A lysine at the center of three in a row marks the loop at the heart of this site, on a CHAT domain-containing protein from Bacteroidales. Every structure and binding effect described here is a computational prediction, not a measurement.

The target sequence is: MKDGIICIETEWEHTVKGNRIALHTESLLSFLEKSWNCNVIYRRVATKAELQYYLDRFRNVEYGDYSIFYLSFHGDTHSISLEGEKRDDKIVTLKDLSIMAKGLFTNKFVHFSSCRTLLGSSREIENFKSDTGASYVSGYTKSVDGILSAINDIAYFDQIFRYKKKKALVTTSMEKYYLGLDEKLGFKI

The starting design, a 67-residue minibinder, is: SRERRRRRIRRRHDRLVQRIADSDDDDGAISDEIRQELEQLLQDMDALDPNGDPKIRRSVHRMLAMR

That lysine is the target's K166. All mutations are in the binder, and each design is built from and compared with the best design so far, initially the starting one.

Problem: The binder's A21 rests against target Y163, and S59 hydrogen-bonds to target T172. How does A21E+S59E change binding?

Solution: It sharply erodes predicted binding, leaving no reliable pose. Larger, charged side chains may fit these spots poorly, though neither mutation is tested alone.

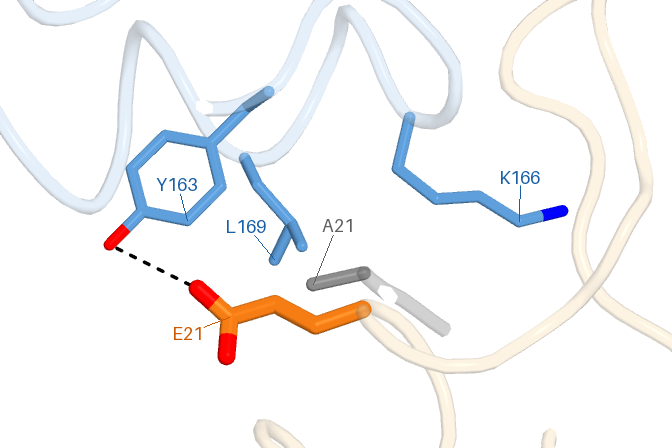
A21E is shown near target Y163, K166 and L169, with the old side chain gray, the new one orange and target residues blue. Only one of the repeated predictions is pictured each time, with dashes for its possible hydrogen bonds; the description keeps to bonds found in a majority of the models.

Problem: The binder's K55 lies against target E175. With K55F, would binding get stronger?

Solution: Yes, it is predicted to, and this becomes the best design so far. F55 contacts target T172, E175 and K176, while binder I20 reaches target K166 and S59 loses its hydrogen bond. The ring probably covers this helix surface better than a flexible lysine.

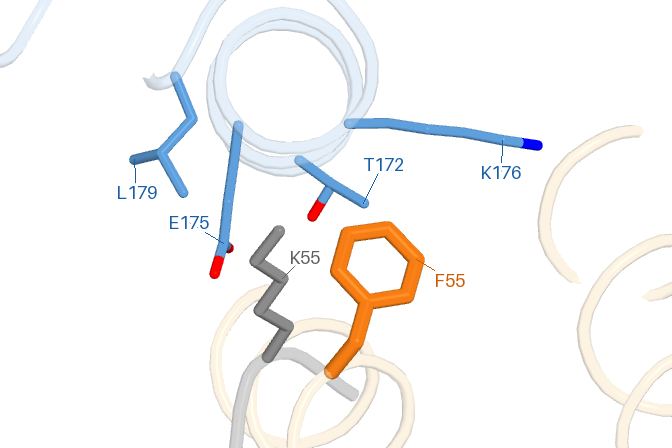
K55F is shown with target T172, E175, K176 and L179.

Problem: The binder's S23 makes a backbone hydrogen bond to target K166, and D26 has no lasting contact. Will the target be bound less tightly after S23T+D26G?

Solution: No, more tightly in the model, and both mutations carry forward. T23 hydrogen-bonds to K166, and G26 bonds through its backbone to target K164 and K166. Binder D24 gains a backbone bond to K166, and D25 meets target K165, though it also nears the like-charged target D3. Glycine may let the loops nestle together, but the pair shares the credit.

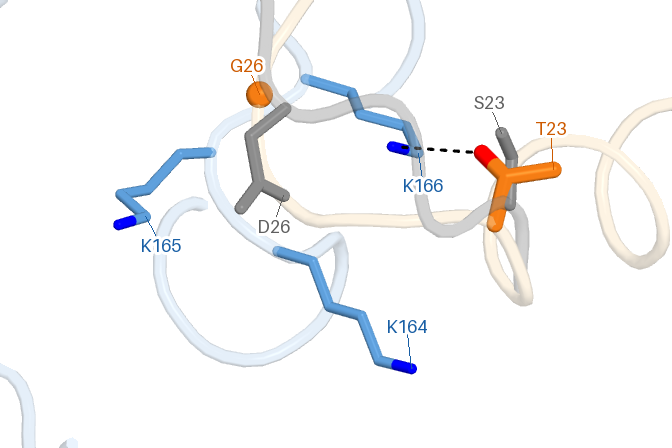
S23T+D26G is shown with target K164, K165 and K166.

Problem: The binder's V60 makes no steady contact with the target. What does V60I do to binding?

Solution: Nothing notable; predicted binding holds steady. I60 also stays off the interface, and V60 is kept.

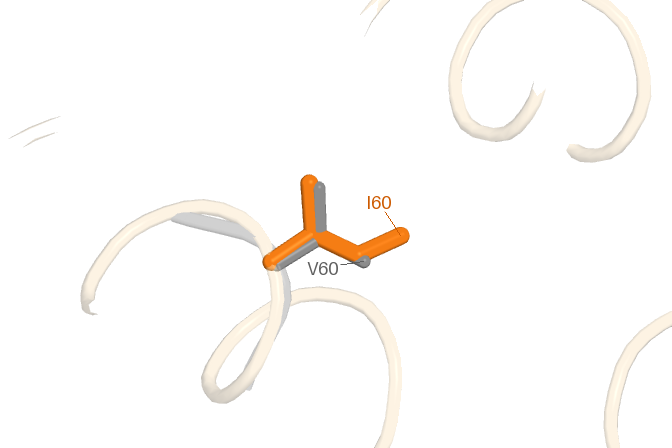
V60I is shown, with no target residue near enough to draw.

Problem: The binder's D24 has a backbone hydrogen bond to target K166. Is D24Y a good or bad idea for binding?

Solution: A bad idea; predicted affinity drops, so D24 stays. The backbone bond survives, but binder D27 no longer rests against K166. Losing a negative charge near the target's lysines may be the cost.

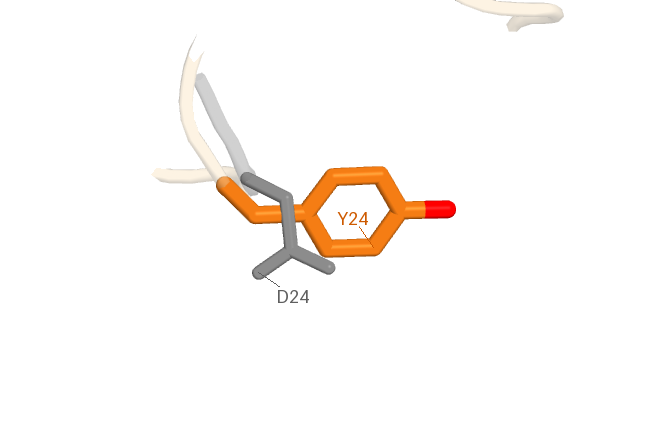
D24Y is shown, with no target residue in drawing range.

Problem: The binder's D22 grazes target K164, and M63 sits against target L169. Would D22Q+M63L disrupt binding?

Solution: Yes, modelled binding weakens, and the pair is dropped. Both positions keep their contacts, but binder I20 loses L169. Altered hydrophobic fit or the missing charge could be responsible.

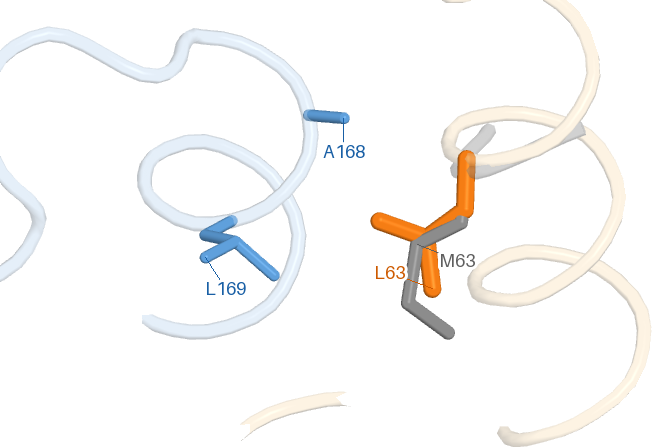
M63L is shown with target A168 and L169.

Problem: The binder's A21 now only brushes target Y163, K164, K166 and L169. How does A21N change binding?

Solution: It boosts predicted binding, giving a new best design so far. N21 hydrogen-bonds to the backbone of target R162, makes a backbone bond to K164 and lies against Y163 and L169, although binder I20 loses L169. A compact, neutral amide seems to suit this exposed target backbone.

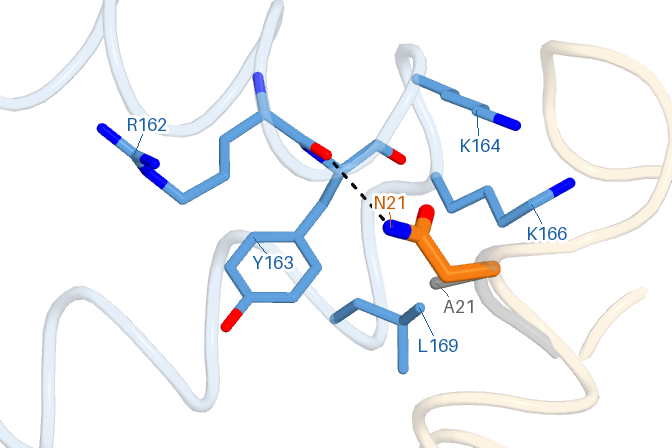
A21N is shown with target R162, Y163, K164, K166 and L169.

Problem: The binder's G26 bonds through its backbone to target K164 and K166, and F55 covers target T172, E175 and K176. With G26W+F55R, would binding get stronger?

Solution: No, it is predicted to weaken greatly, so neither is kept. W26 trades its bonds for contact with target Y136, and R55 retains only E175. Binder S59 regains its hydrogen bond, but D24 and D25 lose K166 and K165. Loop crowding and loss of the phenylalanine may both contribute.

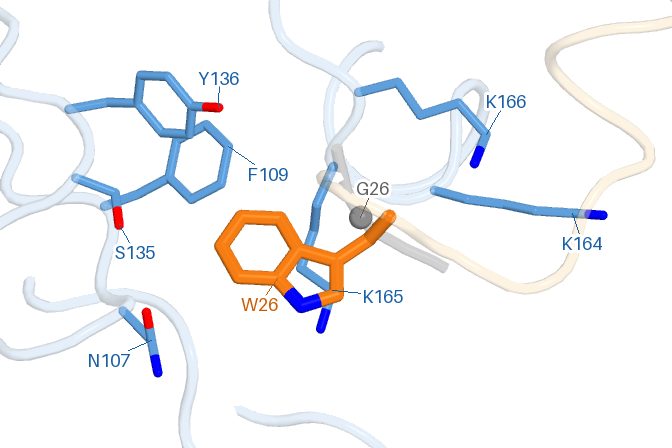
G26W is shown with target residues including Y136, K164, K165 and K166.

Problem: The binder's D24 bonds to target K166, while D27 touches target K166 and K167 and hydrogen-bonds to Y136 and the K167 backbone. Will the target be bound less tightly after D24A+D27N?

Solution: Yes, far less tightly by prediction, with no trustworthy pose. Removing both negative charges beside a lysine-rich loop is a plausible cause, and the aspartates stay.

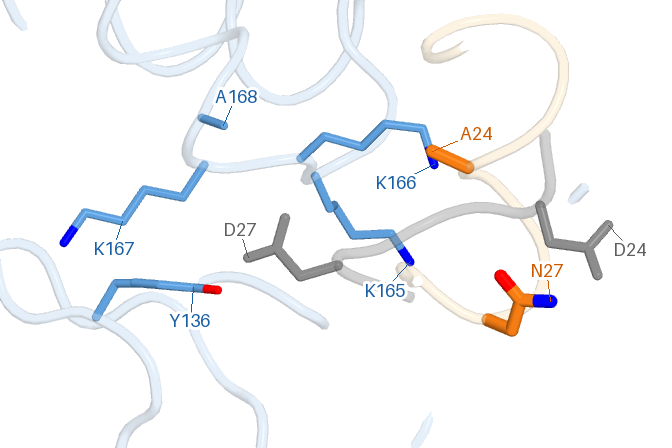
D24A+D27N is laid onto the earlier pose, near target Y136, K165, K166 and K167.

Problem: The binder's R58 forms a salt bridge with target E175. What does R58M do to binding?

Solution: It greatly weakens predicted binding, and the pose becomes uncertain. Methionine is long but uncharged, which suggests that the charge pairing matters. R58 stays.

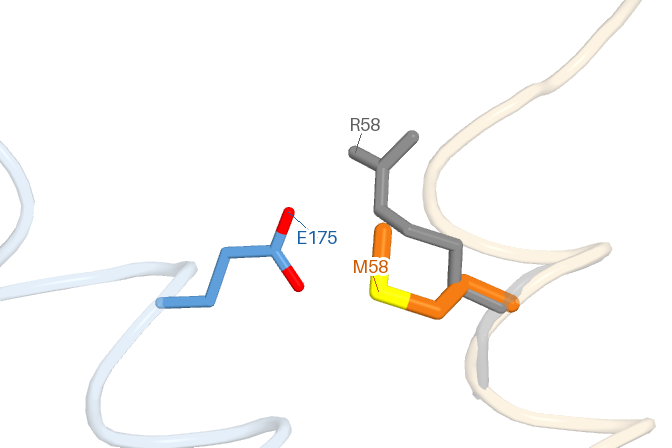
R58M is laid onto the earlier pose, beside target E175.

Problem: The binder's D24 bonds to target K166, and D25 forms a salt bridge with target K165 while lying near target D3. Is D24Y+D25N a good or bad idea?

Solution: A bad idea; computed affinity falls steeply, and the pair is discarded. The binder adopts a different pose, with Y24 against target A49 and Y53 and N25 making no lasting contact. The acids probably help hold it at the lysine loop.

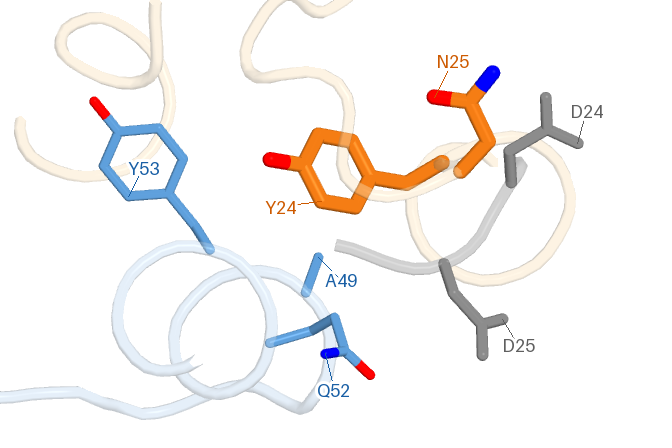
D24Y+D25N is shown near target A49, Q52 and Y53, with the old binder laid onto the new pose.

Problem: The binder's T23 hydrogen-bonds to target K166, and G26 bonds to target K164 and K166. Would T23D+G26D disrupt binding?

Solution: Yes, predicted binding declines, so T23 and G26 remain. D23 only skims K166 and D26 has no steady contact. Binder I20 regains target L169, but D24 and D25 lose their lysine partners. Extra negative charge apparently cannot replace a close fit between the loops.

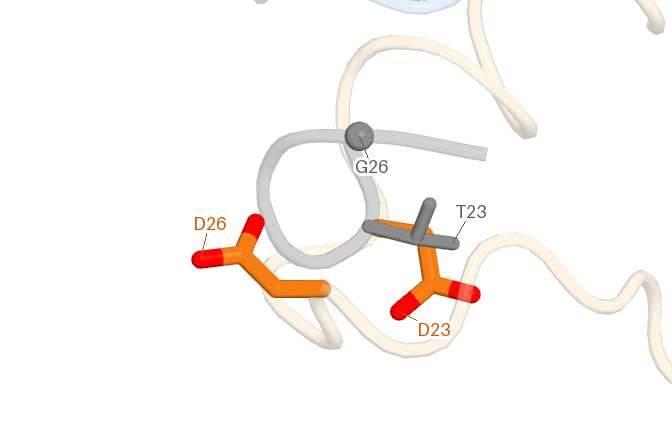
T23D+G26D is shown with the old binder laid onto the new pose and no target residue close enough to draw.

Problem: The binder's M66 lies against target A168. How does M66H change binding?

Solution: It severely erodes predicted binding, and M66 stays. The pose shifts, H66 just grazes target Y136, and binder D24 and D25 lose target K166 and K165. A rigid, polar ring probably fits this small nonpolar patch poorly.

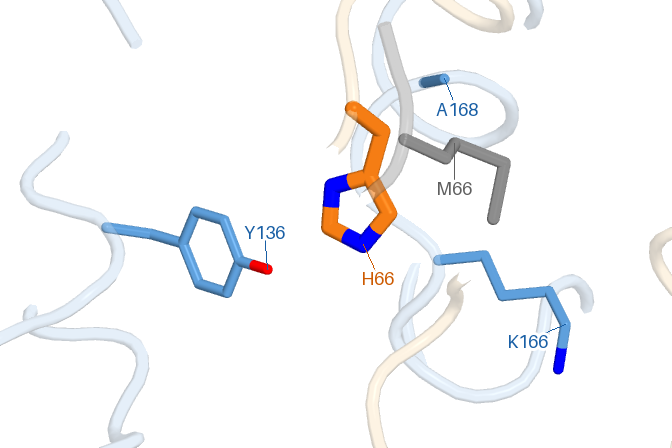
M66H is shown with target Y136, K166 and A168.

Problem: The binder's N21 bonds to target R162 and K164, and D27 bonds to target Y136 and K167 while touching K166. With N21A+D27E, would binding get stronger?

Solution: No, it is expected to weaken, and both are set aside. A21 makes only glancing contacts and E27 keeps just the K167 backbone bond, though binder I20 regains target L169. Undoing A21N likely hurts, and glutamate may be too long for position 27.

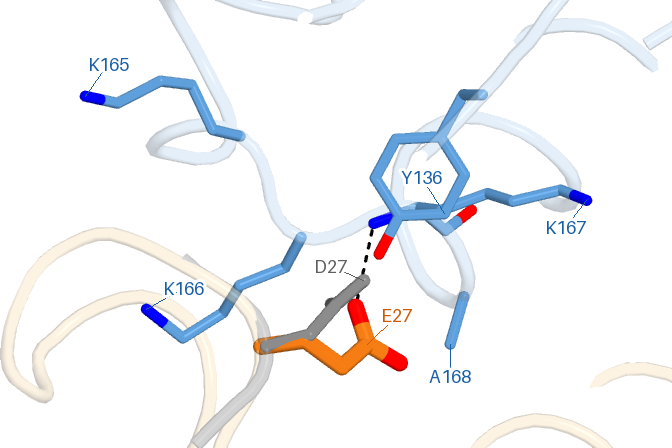
D27E is shown with target Y136 and K165 through A168.

Problem: The binder's R58 still pairs with target E175. Will the target be bound less tightly after R58V?

Solution: Yes, much less tightly in the prediction, with no dependable pose. Like methionine, valine cannot form the salt bridge, again pointing to charge. R58 is retained.

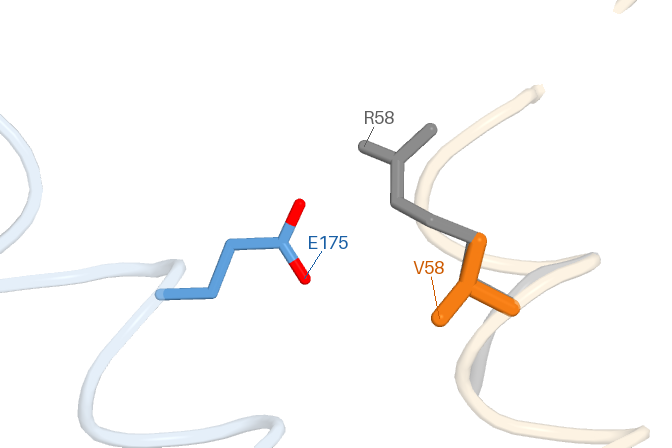
R58V is laid onto the earlier pose, beside target E175.

Problem: The binder's A29 and I30 sit in a loop without steady target contact. What does A29P+I30V do to binding?

Solution: It strengthens predicted binding, and both are kept. Neither new residue has a steady contact, so the contacts do not explain the gain. Proline might stiffen the loop.

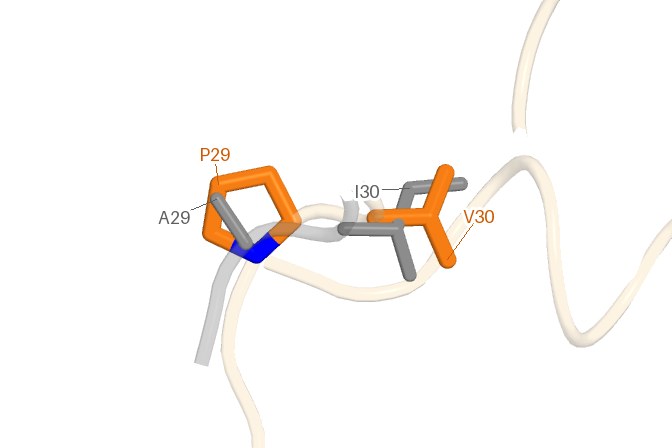
A29P+I30V is shown, with no target residue near enough to draw.

This last design is the best overall, carrying A21N+S23T+D26G+A29P+I30V+K55F. It has a confidently modelled interface and is predicted to bind far better than the start.

Its sequence is: SRERRRRRIRRRHDRLVQRINDTDDGDGPVSDEIRQELEQLLQDMDALDPNGDPFIRRSVHRMLAMR

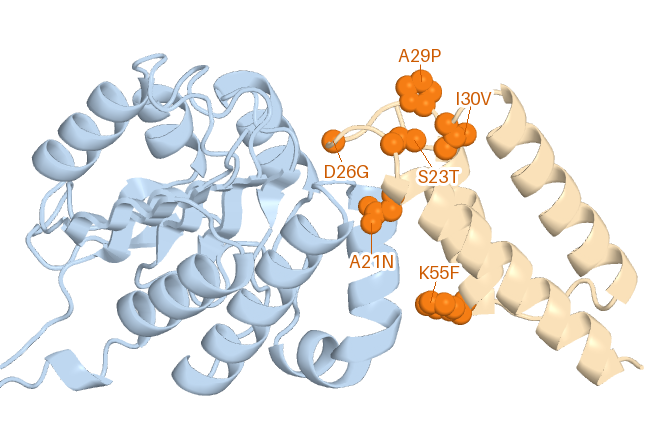
The final complex has the target pale blue, the binder pale orange and the changed side chains as orange spheres.

At the target's lysine loop, the predictions favor a close hydrogen-bonding fit: asparagine at binder position 21, threonine at 23 with glycine at 26, and aspartates at 24, 25 and 27. Along the neighboring target helix, they favor phenylalanine at 55 and arginine at 58 opposite E175. Binder R62, never varied, also pairs with E175, and S59 rests against target T172. Nonpolar binder residues V17, I20, M63 and M66 cover target L169 and A168.

The predictions argue against stripping the loop's acids, adding a side chain at 26, removing the charge at 58 or placing histidine at 66, although several of the loop mutations are tested only in pairs.